# Designing a minibinder for a PTS EIIA type-4 domain

A phenylalanine sits on one of the target's strands, among helices rich in leucine, valine and methionine and near a loop carrying aspartates. The target is a PTS EIIA type-4 domain-containing protein from Pseudomonadota, and the binder is a 65-residue miniprotein.

Target sequence: MFCLRRCWLHYNACLVSKIKLLLFLLRPVKIQMSNAIKYVDDGDGVLTFVDSMASPAGYLMLSIMEKANVDVIGGVNLPMLCKVIEQRNQYPVEDLAKLARDEGRKAVIWRSP

Starting binder: MAAILAAFFASLSEDSEEDEELLRRALNSEDGSSFFFIFNISKKGKIFLRFGDKPYVKDLNKIRQ

Modelled complex:
Amino acid sequence: MFCLRRCWLHYNACLVSKIKLLLFLLRPVKIQMSNAIKYVDDGDGVLTFVDSMASPAGYLMLSIMEKANVDVIGGVNLPMLCKVIEQRNQYPVEDLAKLARDEGRKAVIWRSP
Amino acid sequence: MAAILAAFFASLSEDSEEDEELLRRALNSEDGSSFFFIFNISKKGKIFLRFGDKPYVKDLNKIRQ
């Protein structure tokens, strides 16, 4: 009982230490992405895609959203990107994000034996 | 996944050297490496792409005209 509790507490402390190191190592990428958002932004907002919301890229962008006006879509696929590039001039960013999300959902296909 | 995304973005570029490097990075990252993909776009067509360790910056209006 005590041994398992001590191992669990030690494991959590090690995990927190590794997460802090990871965040420190990612600071240059966060700075780069913040600058990239400023470069891309025309005053109409920015739409961002990441591979998965529960990935390093996803967590990084969620952190950036706290201070920047960006919409983020995780779980990217090619139909989303095609839709956005095609329709970018016809909709504000919020509507473009909805169109991309809906297009990506349509592209998810299940086949079974 | 990495290879398919790299091919899509390479199709948007006029720089064959940059495209080749992008494709090679995508192929190398599929061997158990972390895949890191962020794509930013604005209404007027400026893009920023981070694919693995290398940023990629384009203006779609310049490339596709």

Every structure and binding verdict here comes from computation, not measurement. Each design is built on the template, meaning the best binder so far, and compared with it. The first template has no reliably predicted position on the target.

## The loop after the first strand

If we introduce F9A and K43N, should we expect the binder to improve? No, a decline is predicted, and the template stays. The changes remove a ring from the binder's first helix and a positive charge from its loop. Neither version docks convincingly, so contacts cannot explain the difference.

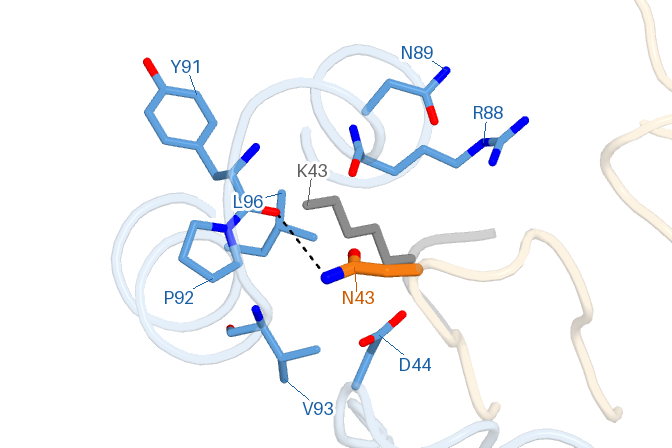
K43N is shown with target residues including Asp44, Arg88 and Tyr91, with the old side chain gray, the new one orange and the target blue. Each close-up shows one of several predicted models, with close polar atoms joined by dashes; the text follows the consensus of the predictions, so the two can differ.

Would you expect L5V with K43R to destabilise the complex? No, the complex is predicted to be far more stable, and this design becomes the template. A defined pose appears. Binder Arg43 forms a salt bridge with target Asp44, packs against Tyr91, Pro92 and Val93, and hydrogen-bonds to the backbone of Arg88, Asn89 and Tyr91. Arginine's broad guanidinium group can serve more acceptors than lysine's amine. Binder Val5 makes no lasting contact, so arginine is the likelier cause, though the smaller valine may also help.

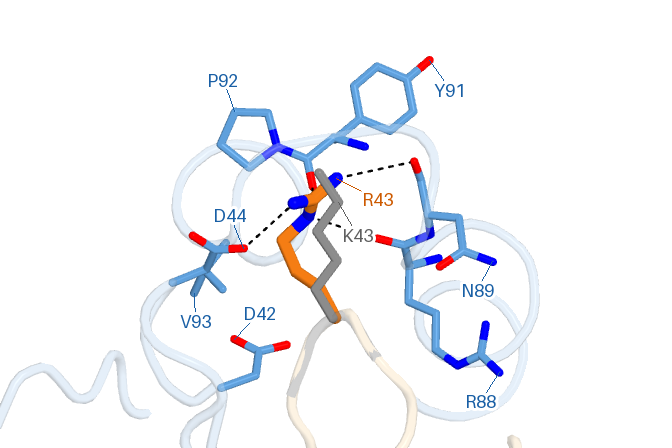
K43R is shown with target Asp44, Arg88, Asn89 and Tyr91.

## The paired strand and its neighbours

Is the variant with V5F and F39L an improvement over the template? No, it is a large predicted step backward, with no dependable pose. In the template, binder Phe39 pairs its backbone with target Phe49 and packs against that residue and Leu81. Either the smaller leucine there or the new bulk in the binder's first helix could be responsible.

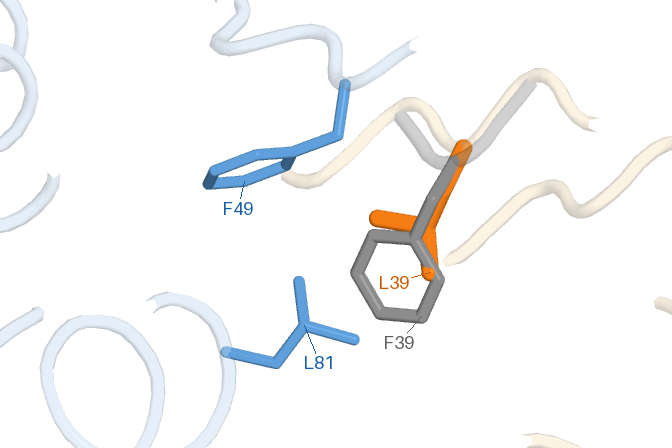
F39L is shown with target Phe49 and Leu81.

Does binding rise after F39L, N40L and F48Y? No, predicted binding stays about flat, and the template is retained. Binder Leu39 preserves phenylalanine's contacts, which casts suspicion on V5F in the previous design. Binder Leu40 gives up asparagine's hydrogen bond to target Thr48 but spreads onto Met33, Ala36, Val40 and Val46. On the binder's second strand, Tyr48 keeps target Met33 and Ala36 and loses Gln32. These gains and losses may cancel.

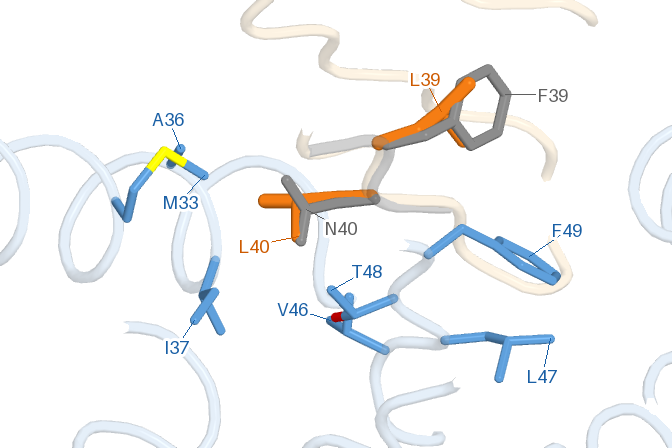
N40L and F39L are shown with target Met33, Ala36, Thr48 and Phe49.

Which binds more strongly, the template or a design with F37I, F39L and F48Y? The variant is predicted to be stronger and becomes the template. Binder residue 37 leaves target Val76 and, as isoleucine, only grazes Phe49, Val50, Asp51 and Ala57. Binder Leu39 keeps the backbone pairing and touches target Leu81, while binder Ile41 gains target Phe49. The previous design shared F39L and F48Y, which points toward Ile37, whose branched side chain suits a strand. That design also carried N40L, however, so the credit is uncertain.

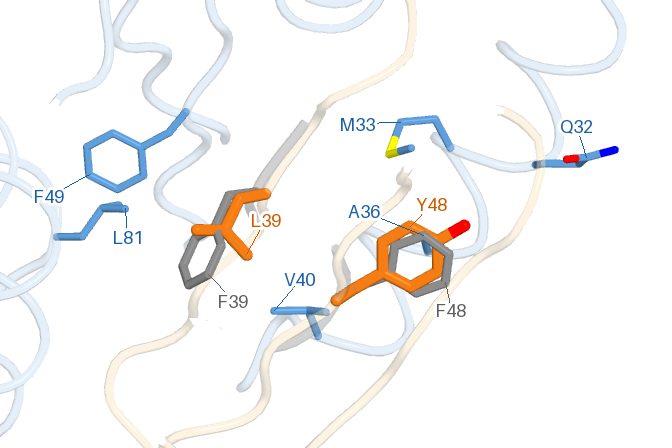
F39L and F48Y are shown with target Met33, Ala36, Phe49 and Leu81.

## The first helix and the flanking loops

Would V5F, L27E and F36L disrupt binding? Yes, binding is predicted to suffer badly, so the template stands. Where binder Val5 brushes target Val76, phenylalanine presses on Val76, Asn77, Leu78 and Leu81. Binder residue 36 trades target Leu26 for faint contact with Phe49 and Val50, and residue 27 stays clear of the interface. Binder Met1 and Ile38 also lose contacts, so the new ring may be pushing the binder out of its fit.

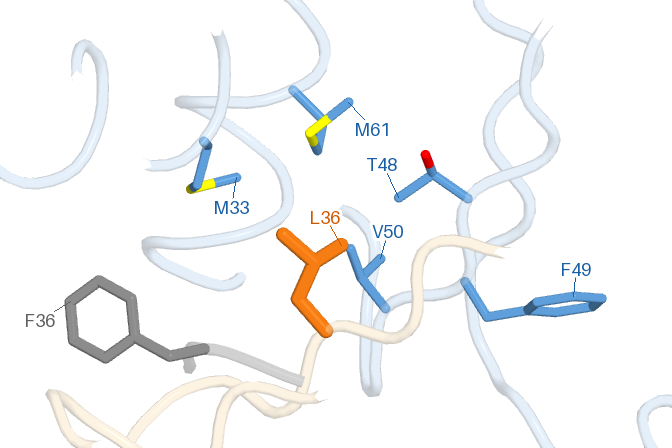
F36L is shown with target Thr48, Phe49 and Val50, the old binder laid onto the new pose.

If we introduce only V5F and F36L, should we expect improvement? No, expect a steep decline, and the changes are dropped. No trustworthy pose remains, so leaving out L27E rescues nothing. Every design with binder Phe5 has fared much worse, suggesting little room for a ring beside target Val76, although V5F is never tested alone.

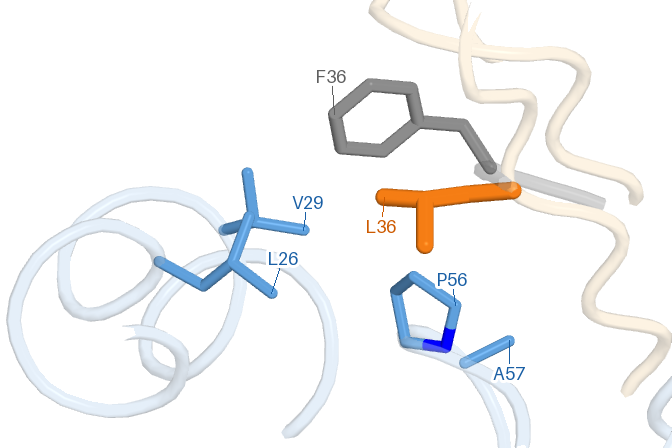
F36L is shown with target Leu26, Val29, Pro56 and Ala57.

Would you expect F8W and K44R to destabilise the complex? No, predicted stability is about the same, and the template is kept. Binder Trp8 covers the same target Leu78, Leu81 and Ile85 as phenylalanine, so this oily helix face seems to accept either ring. Binder Arg44 keeps lysine's backbone hydrogen bond to target Asp42 and adds one to Arg88, while small packing contacts come and go elsewhere.

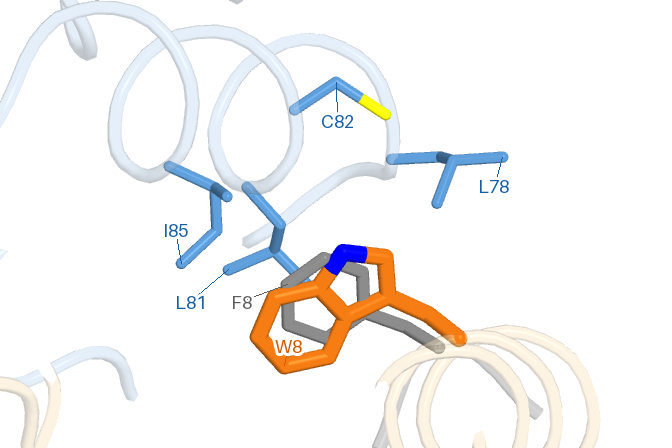
F8W is shown with target Leu78, Leu81, Cys82 and Ile85.

## The two strands and the turn between them

Does a variant with I41L, R43I and R50N improve on the template? No, it is predicted to be much weaker and cannot be placed reliably. In the template, binder Ile41 pairs with target Leu47, and binder Arg50 lies on target Val29 and Met33 while hydrogen-bonding to Gln32. Isoleucine at binder position 43 can make neither arginine's salt bridge nor its side-chain hydrogen bonds. That is a plausible cause, though all three changes touch the interface.

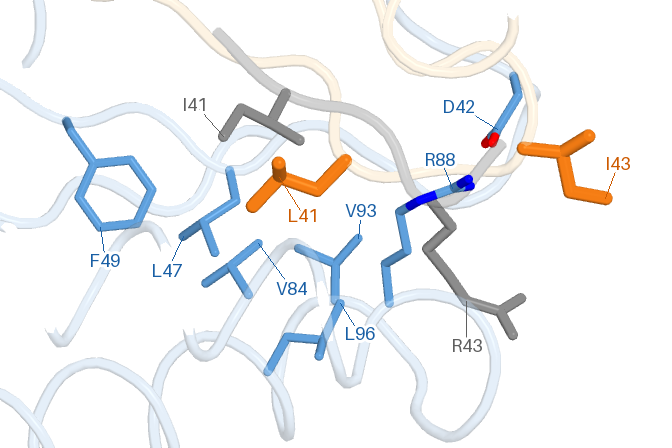
R43I and I41L are shown with target Leu47, Phe49, Val84 and Arg88, the variant laid onto the earlier pose.

Does binding rise after L39S, R43E and K44Y? No, it falls sharply in the prediction, and the pose dissolves. Serine at binder position 39 offers little to cover target Leu81. The binder's turn also loses the positive charges that sat by target Asp42 and Asp44 and gains a negative one. Lost packing and repulsion may both contribute, and none of these changes is kept.

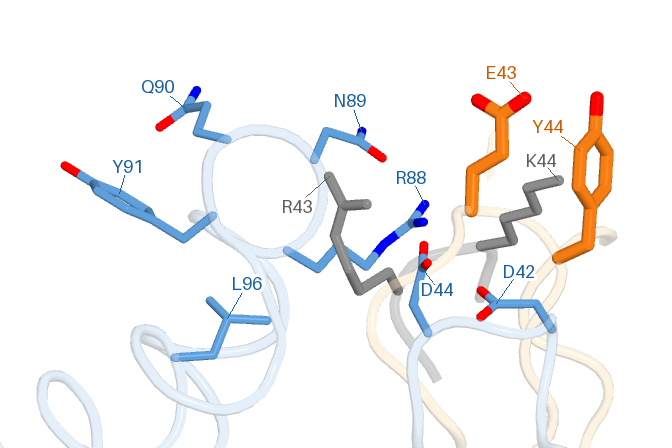
R43E and K44Y are shown with target Asp42, Asp44 and Arg88, the variant laid onto the earlier pose.

How does S42V with G45Y rank against the template? The template is predicted to bind far more strongly, and the variant finds no settled position. Binder Ser42 hydrogen-bonds to the backbone of target Val40, which valine's side chain cannot do. Binder Gly45 just skims target Arg88, and a tyrosine there could crowd the interface or strain the turn.

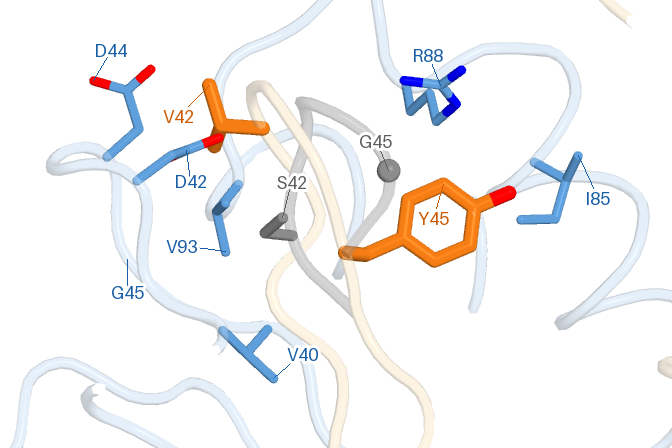
S42V and G45Y are shown with target Val40, Asp44 and Arg88, the variant laid onto the earlier pose.

Would L39P and N40L disrupt binding? Yes, severe disruption is predicted, with no credible pose, and the template holds. Proline lacks a backbone NH and fits poorly in strands, so it probably breaks the pairing of binder residue 39 with target Phe49. N40L is less suspect, having appeared earlier in a design that held level.

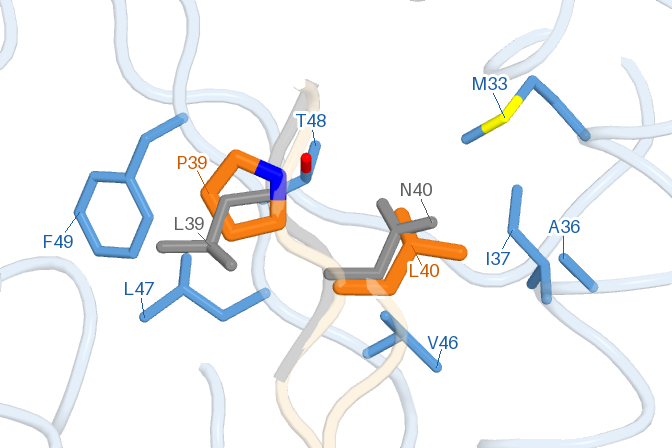
N40L and L39P are shown with target Met33, Leu47, Thr48 and Phe49.

If we introduce M1K, L39F and R64I, should we expect improvement? No, expect a large decline, with docking left uncertain. Binder Met1 rests on target Asp51 and Val76, and lysine may suit the valine poorly. Binder Arg64 has no stable contact, and Phe39 paired normally in an earlier template. The contacts give no clear explanation, and the template is unchanged.

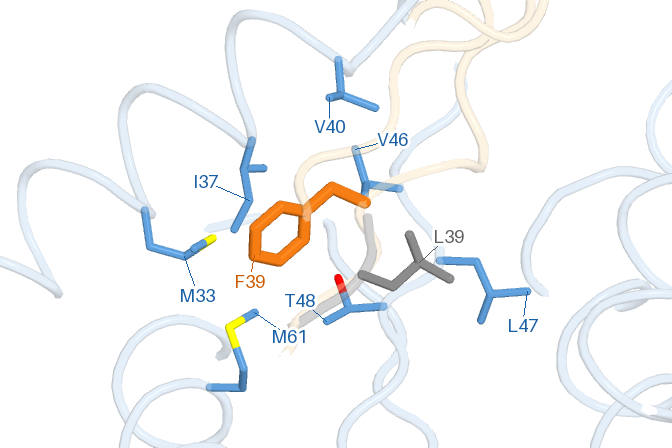
L39F is shown with target Leu47, Thr48 and Met61, the variant laid onto the earlier pose.

Would you expect I37F, L39F and N40L to destabilise the complex? Yes, it is predicted to be less stable, and the design is set aside. Binder Phe37 packs on target Val50, Asp51 and Val76, binder Phe39 adds packing on target Phe49, and binder Leu40 again spreads widely. Yet binder Ile38 loses target Val50, and binder Ile41 loses target Phe49. The restored rings may seat the strand less well despite touching more.

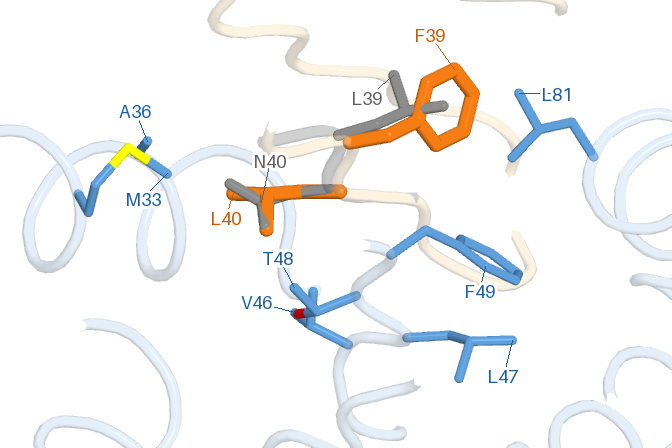
N40L and L39F are shown with target Met33, Thr48, Phe49 and Leu81.

Is the variant with L27E, F36L and N40L an improvement? Yes, it is a predicted improvement and becomes the template. Binder Leu36 moves from target Leu26 to Val29, Pro56 and Ala57. Binder Leu40 exchanges the hydrogen bond to target Thr48 for a hydrophobic patch including Met33, Ala36 and Ile37, and binder Lys46 gains a hydrogen bond to the backbone of target Tyr39. Binder Glu27 remains off the interface. Leu36 and Leu40 have each appeared in weaker designs, so any benefit seems to depend on the rest of the sequence.

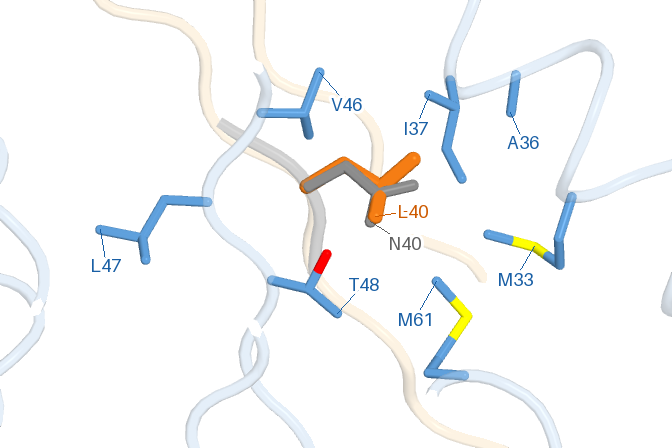
N40L is shown with target Met33, Ala36, Ile37, Val46 and Thr48.

Does binding rise after L12T, R43E and K46D? No, predicted binding drops steeply, the pose changes, and the template stays. Binder residue 12 loses target Ile85, and binder residue 46 loses target Tyr39 and Val40. Binder Glu43 finds a salt bridge with target Arg88, but this apparently cannot replace arginine's network and the other lost contacts.

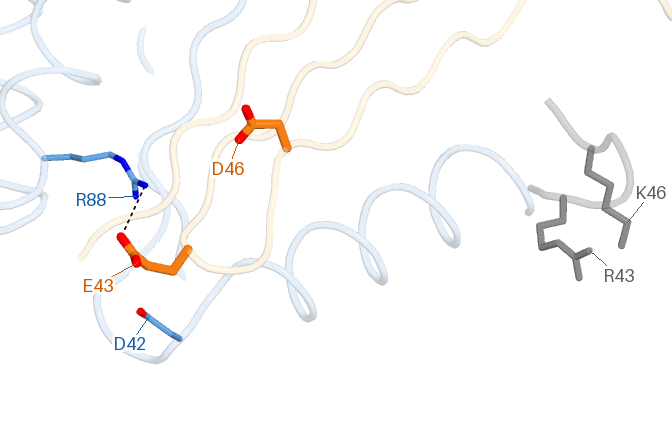
R43E and K46D are shown with target Asp42 and Arg88, the old binder laid onto the new pose.

## What this target wants

The best design carries L5V, L27E, F36L, F37I, F39L, N40L, K43R and F48Y. It has a confidently modelled interface and is predicted to bind far better than the start.

Final binder: MAAIVAAFFASLSEDSEEDEELLRRAENSEDGSSFLIILLISRKGKIYLRFGDKPYVKDLNKIRQ

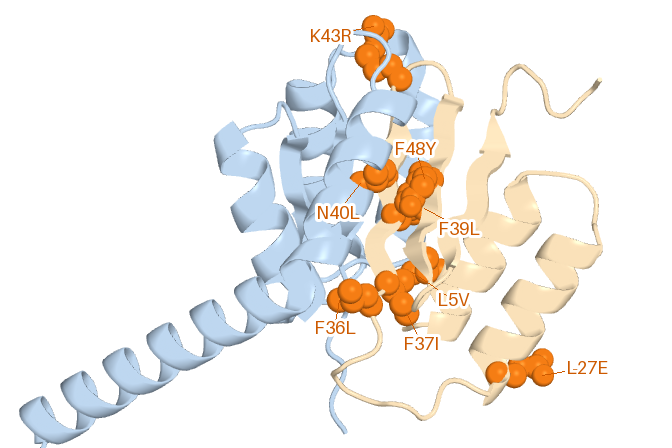
The final complex is shown with the target pale blue, the binder pale orange and the side chains that differ from the start as orange spheres.

The predictions favor a binder strand that pairs with the target's own, with binder Leu39 against target Phe49 and binder Ile41 against target Leu47. Aliphatic side chains at binder positions 36 to 41 work well together, with Ile38 and Leu40 reaching target Met33. In the turn, the models favor binder Arg43 for target Asp44 and the backbone around Arg88 to Tyr91, flanked by a small hydrogen-bonding residue at 42, lysine or arginine at 44, and glycine at 45.

Binder Lys46, Tyr48 and Arg50 cover the target helix running from Val29 to Val40. On the other side, an aromatic residue at binder position 8, with Ile4 and Leu12, covers the target's Leu78, Leu81 and Ile85 face.

The predictions argue against a ring at binder position 5, proline or serine at 39, replacing Arg43, and acidic or bulky additions around 42 to 46. Each of these warnings comes from combined changes, so none is established on its own.